User: I'm looking at a DUF1203 domain-containing protein from Roseateles, and a 74-residue minibinder meant to hold on to it. The chain I have may be just one domain of the protein. What is this target, and where does the binder sit?
Target sequence: MSARQFQIEGLPAANFSALFDLPDTELQSRHIQRRIVAELHDAPCRVSLMDAEPGEEVLLLPFAHHTLATPYRSSGPIFVRRNASEAMLQPGEVPDSLRRRLLALRAYDAAGWMLACDVSEGQQVEALIERLLQLPGSAFVNIHYARAGCYAARARWA
Starting binder: MSAAEALRELYPRPFNRADLIIMAEWPRERMREQTYMLEYADDLSGNEREMILWQLRYSSDQLAFALEELREQS

Computed backbone of the complex, before any changes:
């Protein structure tokens, strides 16, 4: 009771793996772009929760990160690496890909209504995750990169 | 399909006024942040700028939808 731990989760690899084999014309019709990463830290992957390395193939694609039936329903672009392994984080663990960035966190109840949002440096984000998950009725926290606003990951109580 | 058409398919009709105010305020605040970054951040990467522009268009469509629904209720 005294020490609950959160769990951060990446997206399932299976949702994206087949997309990499589609022709570019099919990807374009789905608003998906294939890219080769040029700079370290330019393309944080939402499956592995690790930054893609220069030279790696990624997809930039639309992703509905809030799908519950409220006014907060939202979608935005994410990067996914080819052959990404799903993140295997321990309870309470924050991956370095998040720690290096300014983060905007959005807490929601189970019906998808926003309870609070706030910003934290990734180096200190644990305290904000815990505070937001402790709010009455809080079911999950969506973590976004504050600079560009894109969805990064979701946290829940473990 | 337009953002307005998509939103009407997902939500019960008619929208209550309090929900529409939230539906307008949230994207408006996102757009304020997005335009601030585009105008004043000196070190945005090409990827970051592109992602902000993508989200700015989405937020603009959400705001326009909410404002049109509010206008129709007045």
């Amino acid at each position: 009771m005294s020490a609950r731990q959160f769990q951060i989760e990446g997206l399932p690899a299976a949702n994206f793996s087949a997309l990499f084999d589609l022709p570019d014309t099919e990807l374009q019709s789905r608003h998906i772009q294939r890219r080769i990463v040029a700079e370290l830290h330019d393309a944080p992957c939402r499956v592995s929760l690790m930054d893609a390395e220069p030279g790696e193939e990624v997809l930039l694609l639309p992703f509905a990160h809030h799908t519950l039936a409220t006014p907060y329903r939202s979608s935005g672009p994410i990067f996914v690496r080819r052959n990404a392994s799903e993140a295997m984080l321990q309870p309470g663990e924050v991956p370095d890909s998040l720690r290096r960035r300014l983060l905007a966190l959005r807490a929601y109840d189970a019906a998808g209504w926003m309870l609070a949002c706030d910003v934290s440096e990734g180096q200190q984000v644990e305290a904000l995750i815990e505070r937001l998950l402790q709010l009455p009725g809080s079911a999950f926290v969506n973590i976004h990169y504050a600079r560009a606003g894109c969805y990064a990951a979701r946290a829940r109580w473990a | 399909m337009s953002a307005a058409e998509a939103l009407r398919e997902l939500y019960p009709r008619p929208f209550n006024r309090a929900d529409l105010i939230i539906m307008a305020e949230w994207p408006r605040e996102r757009m304020r942040e997005q335009t601030y970054m585009l105008e004043y951040a000196d070190d945005l990467s090409g990827n970051e700028r592109e992602m902000i522009l993508w989200q700015l268009r989405y937020s603009s469509d959400q705001l326009a939808f909410a404002l049109e629904e509010l206008r129709e209720q007045s």

Advisor: DUF marks a domain of unknown function, so the surface itself has to guide us. The site combines strands and loops. A greasy stretch includes the target's L60, L61, P62, P77 and F79. Beside it lie two basic residues, R35 and R147, and a loop running through P71, Y72 and R73. The binder is three helices: helix 2 and helix 3 do most of the work, while helix 1 and the loop after it lean on R73. Every structure and every outcome we discuss comes from a prediction model; none has been measured in an assay.

User: Then the starting design is our reference. Suppose Y11W/M23Q were present. Would this binder become a poorer binder of the target?

Advisor: In the reference, Y11, in the loop after helix 1, rests on the target's R73, and M23 on helix 2 covers P71. Yes, a poorer one, by prediction. The model can't place the variant dependably, so its new contacts are unknown. One likely factor is that Q23 offers a polar side chain where a greasy one met P71, but the two swaps can't be separated.

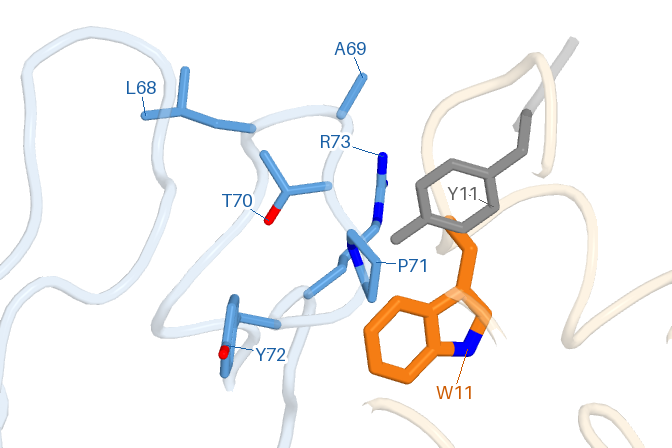
Y11W, with the new side chain in orange, the old in gray and target residues including T70, P71 and R73 in blue, laid onto the earlier pose. These views use one predicted model apiece and draw its polar contacts as dashes; only those that persist from model to model count as bonds in the text.

User: Determine whether the I22V/E48F/M51D variant retains, exceeds, or falls short of the reference's binding.

Advisor: On helix 2, I22 packs against the target's P71, Y72 and W113. On helix 3, E48 pairs its charge with R147 and touches A148, while M51 sits among P77, I78, F79 and C150. The candidate is predicted to fall short. No trustworthy pose comes back. D51 would put a charge among mostly greasy neighbours, a plausible cause, though three swaps share the blame.

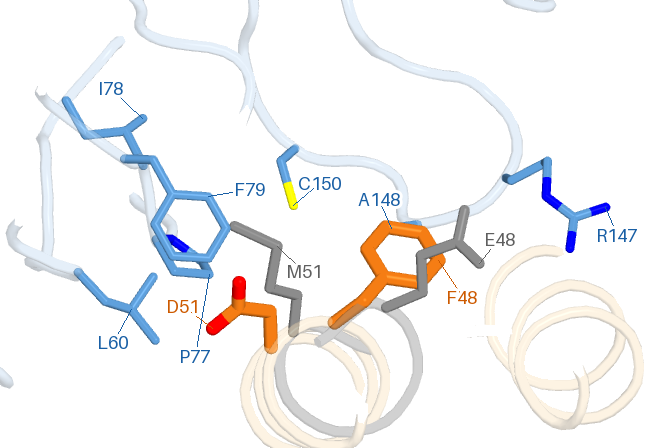
M51D and E48F laid onto the earlier pose, near the target's P77, F79, R147 and C150.

User: Would the L44F variant outcompete the reference for the target?

Advisor: L44 is in the loop before helix 3 and only grazes the target's R147. No, plausibly it would lose, the model suggests. The variant's position is too uncertain to read, and so slight a starting contact doesn't explain the drop.

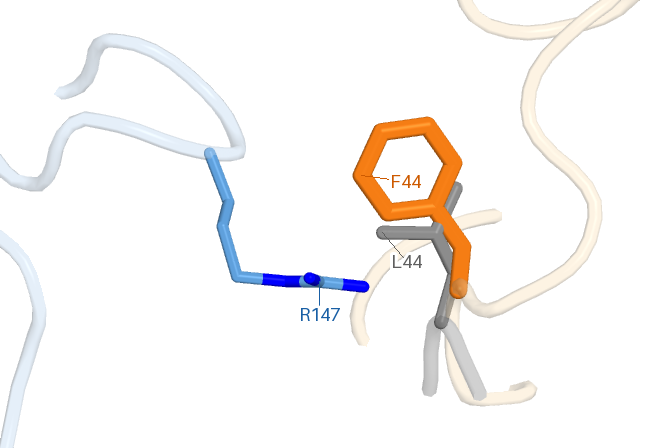
L44F beside the target's R147.

User: I wonder if you could help me understand the effect of D43E on how well the binder recognises the target.

Advisor: D43, in the same loop, forms a salt bridge with the target's R147. Recognition is predicted to suffer, even though the negative charge is kept. The new contacts aren't resolved. Since E is simply the longer acid, size may matter here as well as charge.

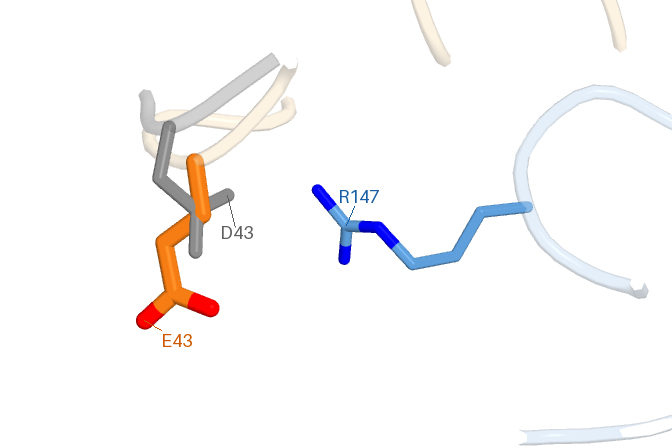
D43E beside the target's R147.

User: Can you tell me whether L44M, on the unchanged reference, improves or worsens binding to the target?

Advisor: This is the loop leucine with the glancing touch on the target's R147. The swap is predicted to worsen binding. M is greasy too, so lost greasiness isn't an obvious cause, and without a reliable pose the contacts offer no other.

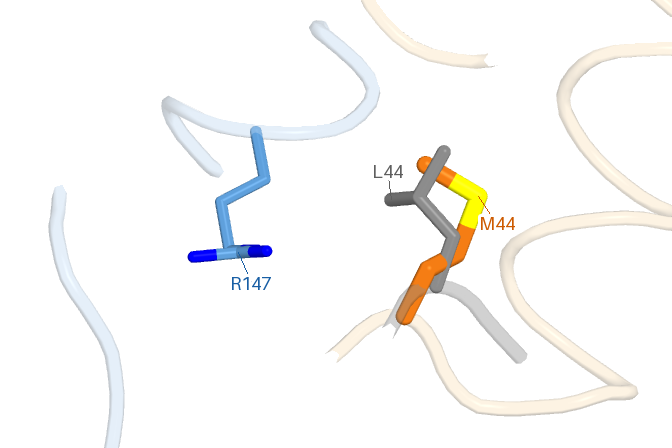
L44M beside the target's R147.

User: Is L10H/L44A/Q55M likely to be harmful to binding?

Advisor: L10 on helix 1 packs against the target's R73, and L44 brushes R147. Q55 on helix 3 lies against P77, G149 and C150, and its side chain hydrogen-bonds to the backbone of A148. Yes, likely harmful, according to the prediction. The model is unsure where the variant sits. M55 can't offer the amide's hydrogen bond, which may contribute, but nothing here isolates it from the other two swaps.

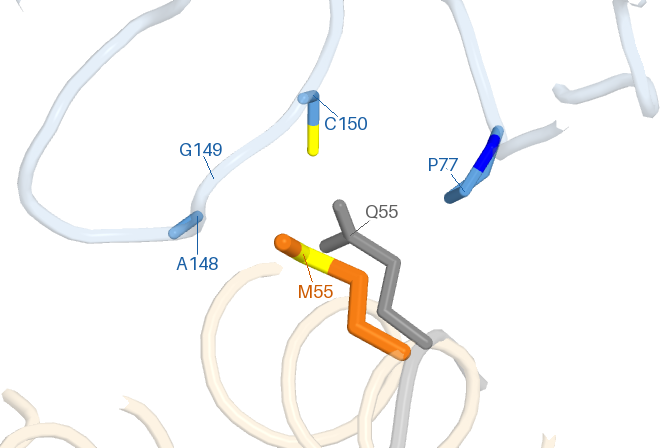
Q55M laid onto the earlier pose, near the target's P77, A148, G149 and C150.

User: Suppose L10K were present by itself. Would this binder become a poorer binder of the target?

Advisor: L10's contact is its packing on the target's R73. Yes, a poorer one, the model expects, and this time a single swap accounts for it. No firm pose emerges, but K10 would bring a positive charge towards an arginine, so repulsion is a reasonable inference.

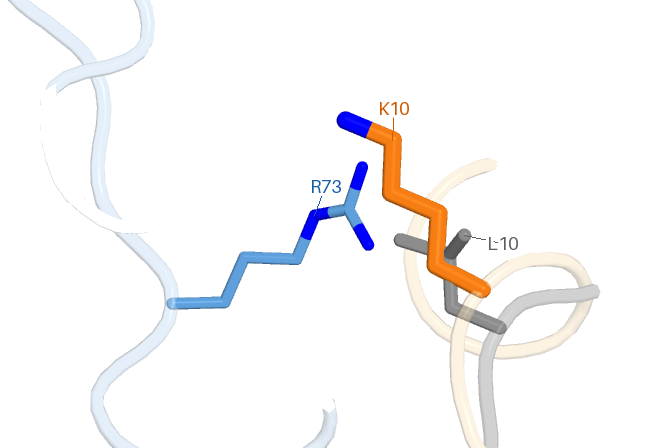
L10K laid onto the earlier pose, beside the target's R73.

User: Determine whether the E48K/I52L variant retains, exceeds, or falls short of the reference's binding.

Advisor: E48 bridges to the target's R147 and also packs on A148, which I52, one helical turn along, touches too. The candidate is predicted to fall short. Its contacts can't be read with confidence. K48 would face R147 with a like charge, the likelier problem, though I52L can't be cleared.

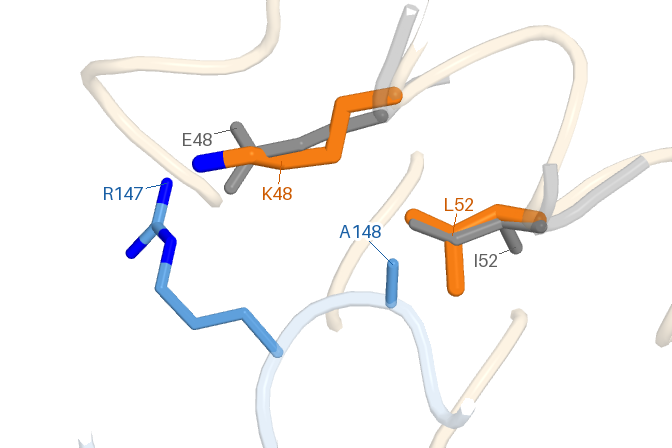
E48K and I52L laid onto the earlier pose, near the target's R147 and A148.

User: Would the D43N/S45T/M51I variant outcompete the reference for the target?

Advisor: D43 holds its salt bridge to the target's R147, S45 just reaches D42, and M51 fills in against P77, I78, F79 and C150. No, plausibly it would lose, on the model's ranking. The interface isn't settled enough to describe. N43 has no charge to pair with R147, which may be part of it, but the three swaps arrive together.

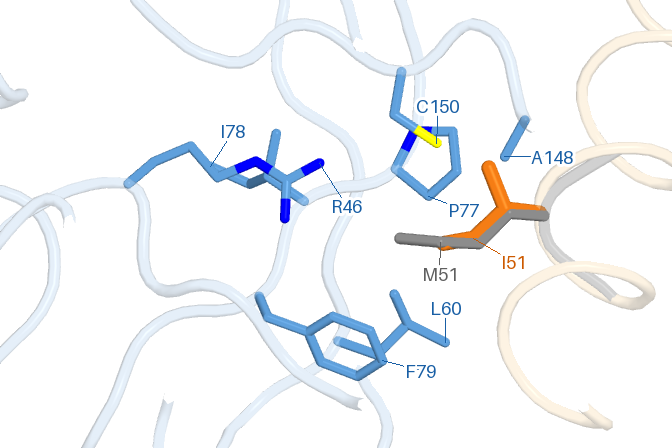
M51I laid onto the earlier pose, near the target's P77, I78, F79 and C150.

User: What about Q62E? I wonder if you could help me understand its effect on how well the binder recognises the target.

Advisor: Q62, late in helix 3, hydrogen-bonds through its side chain to the backbone of the target's R73. Recognition suffers in the prediction. The two side chains are similar in size, and a negative charge near R73 might have been expected to help. With no dependable pose, the contacts don't explain the loss; perhaps the neutral amide is what suits this spot.

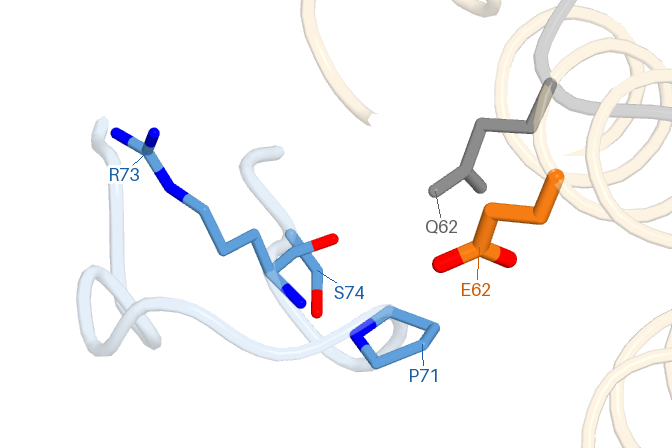
Q62E near the target's P71, R73 and S74.

User: Can you tell me whether Y11M/W26H improves or worsens binding to the target?

Advisor: Y11 packs on the target's R73, while W26, on helix 2, covers Y72, R106 and M114. The pair is predicted to worsen binding. Where the new side chains land is unclear. H26 is smaller and more polar than W26, so lost greasy cover may be involved, but Y11M changes alongside it.

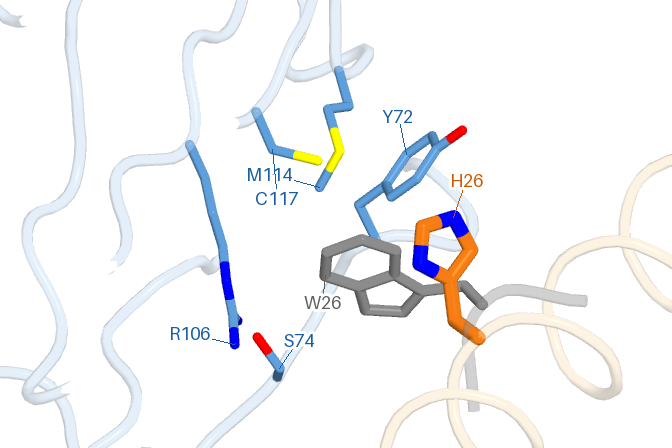
W26H near the target's Y72, R106, M114 and C117.

User: Is R30K/E48D/E50R likely to be harmful to binding?

Advisor: R30 on helix 2 already sits close to a like charge, the target's R106. E48 bridges to R147 and packs on A148, and E50 bridges to R35. Yes, likely harmful, the model predicts. It offers no clear view of the new interface. R50 would set positive against positive at R35, a likely contributor among three.

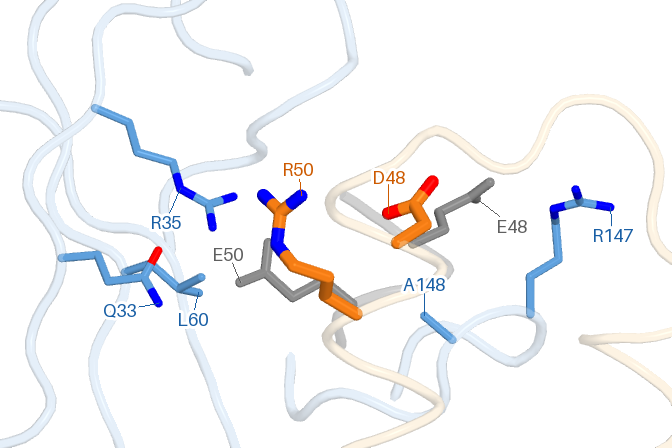
E50R and E48D laid onto the earlier pose, near the target's Q33, R35, R147 and A148.

User: So the reference is still the starting design. Suppose D19I were present. Would this binder become a poorer binder of the target?

Advisor: D19, on helix 2, rests against the target's P71. No, a much better one, by prediction, so D19I is carried forward. I19 now packs on W113 instead, and the backbone of D43 gains a hydrogen bond to R147. The larger side chain probably helps by reaching W113.

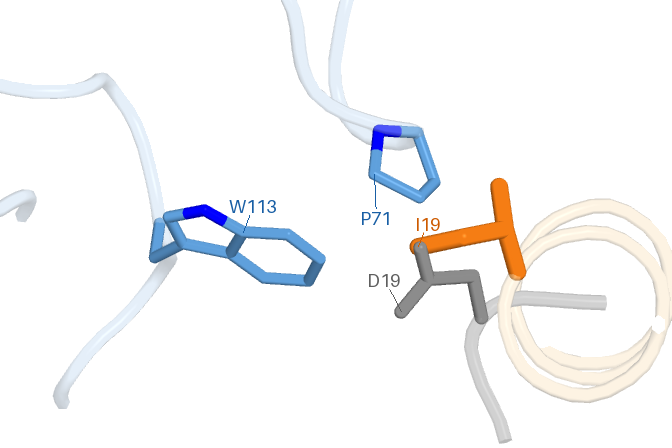
D19I near the target's P71 and W113.

User: With I19 in the reference, determine whether the Y58N variant retains, exceeds, or falls short of its binding.

Advisor: Y58 on helix 3 packs over the target's S74 and S75. The candidate is predicted to fall far short. N58 barely meets S75 and G76; W26 loses R106 and W54 loses S75, while Y11 picks up R73. A small polar side chain probably can't replace the broad aromatic one.

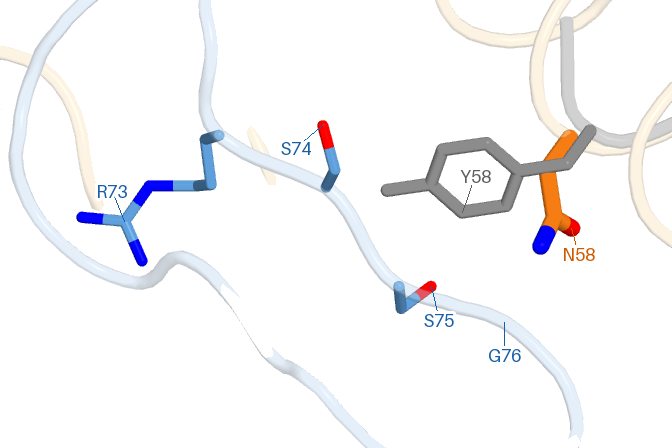
Y58N near the target's S74, S75 and G76.

User: Then Y58 stays. Would the Y11M/Q55N variant outcompete the reference for the target?

Advisor: In the current reference, Y11 packs on the target's T70. Q55 touches P77, G149 and C150, and its side chain hydrogen-bonds to the backbone of A148 and C150. Yes, plausibly it would, the model says, and both swaps are carried forward with I19. M11 packs on T70 and P71. N55 keeps only the hydrogen bond to A148's backbone. Y58 gains one to S75's backbone, while E48 loses A148 and E50 loses a hydrogen bond to Q33. M11's added greasy contact may help, but the gain belongs to the pair.

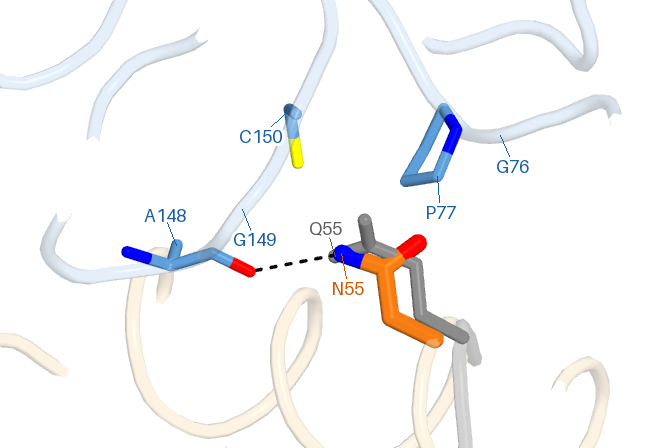
Q55N near the target's P77, A148, G149 and C150.

User: I wonder if you could help me understand the effect of L7F/N47Y/E48I on how well the binder recognises the target.

Advisor: L7 on helix 1 scarcely reaches the target's T70 and R73. N47 on helix 3 hydrogen-bonds to R35 and to D42's backbone and packs on F79, and E48 holds R147 by charge. Recognition is predicted to suffer badly. The pose is too doubtful for new contacts to be named. I48 can't make the salt bridge, one probable cost, but the three swaps can't be told apart.

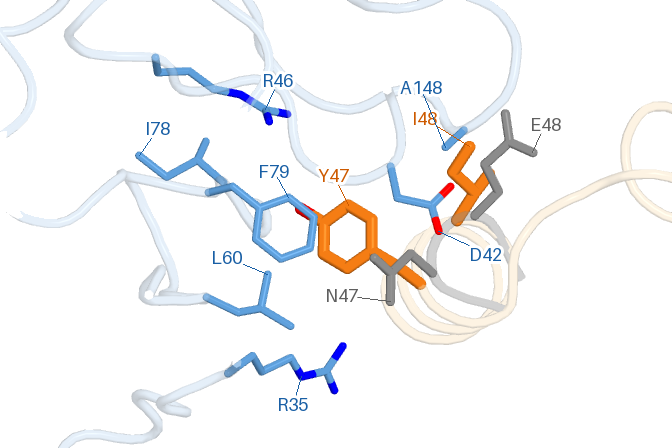
N47Y and E48I laid onto the earlier pose, near the target's R35, D42, F79 and A148.

User: Can you tell me whether I19E/Q34Y/N47Y, tried on the same reference, improves or worsens binding to the target?

Advisor: I19 packs on the target's W113, Q34 on helix 2 has no steady contact, and N47 has the hydrogen bonds and F79 packing just described. The trio is predicted to improve binding, and all three are carried forward. E19 touches both P71 and W113, Y34 lightly meets A148 and G149, and Y47 trades its hydrogen bonds for packing on D42 and F79. P12 gains A69 and R73, and R13's side chain hydrogen-bonds to A69's backbone. L10 loses its packing on R73, M11 loses P71 and M51 loses F79. Y47's aromatic surface against F79 may help, though no swap is isolated.

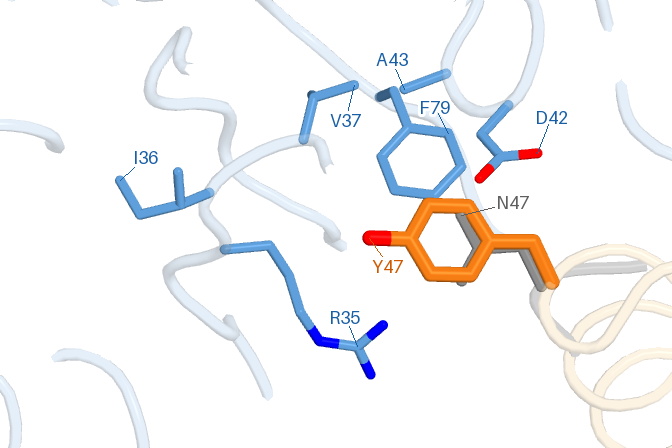
N47Y near the target's R35, D42, A43 and F79.

User: On that updated reference, is M23V/M37A/I52L likely to be harmful to binding?

Advisor: M23 packs on the target's P71, M37 on helix 2 packs on R147, and I52 packs on A148. Yes, likely very harmful, by the model's estimate. V23 and L52 keep their contacts, but A37 hardly reaches R147. The backbone of L10 loses its hydrogen bond to R73, R13 loses A69's backbone and P12 loses R73, despite new packing by M11 on A69 and F15 on P71. The shortened side chain at 37 is a likely contributor, not a proven one.

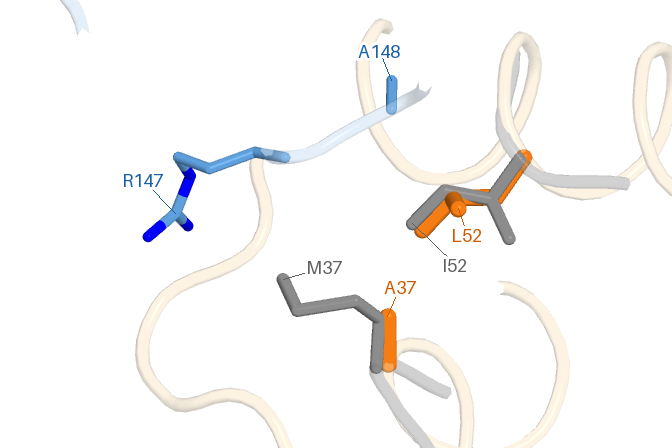
I52L and M37A near the target's R147 and A148.

User: Suppose M37A alone were present. Would this binder become a poorer binder of the target?

Advisor: M37 is the helix 2 residue lying against the target's R147. Yes, a poorer one, in the prediction, though the drop is smaller than for the triple swap. A37 has no steady contact, P12 loses R73, and F15 loses A69 and T70. Alanine is probably too short to cover R147.

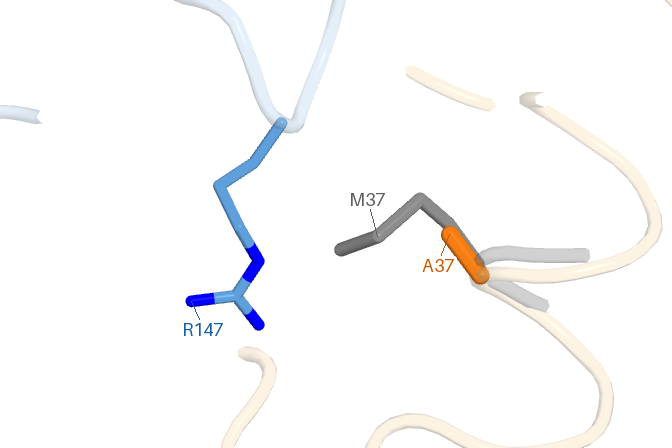
M37A beside the target's R147.

User: So which design is the overall best?

Advisor: It is the reference that came out of I19E/Q34Y/N47Y. Relative to the start it carries Y11M/D19E/Q34Y/N47Y/Q55N, and it is predicted to bind far better, with a confident modelled interface.
Best design: MSAAEALRELMPRPFNRAELIIMAEWPRERMREYTYMLEYADDLSGYEREMILWNLRYSSDQLAFALEELREQS

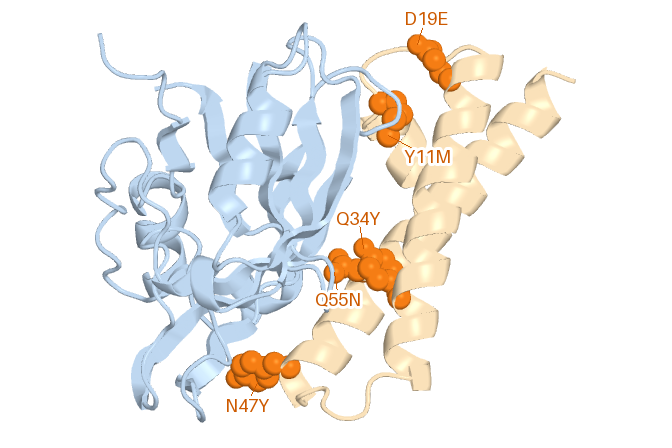
The whole final complex, with the target in pale blue, the binder in pale orange and the changed side chains as orange spheres.

User: What does this target want from a binder, then?

Advisor: The predictions favor a broad greasy face with acids placed to meet the target's arginines. Y58 has the clearest support: N there is costly, so an aromatic over S74 and S75 looks valuable. W26, M51 and I22 cover greasy parts of the site, and the candidates altering them lose, though always with other swaps present. W54 spans L60, L61, P62 and P77 and was never varied, so its importance is inferred from contacts alone. M37 needs length to cover R147.

For charge, keep D43 facing R147; even E is predicted to be worse. E48 and E50 suit R147 and R35, and no candidate that changes them wins, but those swaps were never tested alone. Avoid a positive charge at position 10, beside R73, and keep Q62's neutral amide. Leave L44 alone too, though its contacts don't say why.

Position 19 favors a side chain that reaches W113. I does so and is much better than D; E also does so in a winning trio, so greasiness isn't essential. Position 47 can accept Y against F79, but Y appears in both a winning and a losing trio. M11 and N55 win together, so their separate value stays open.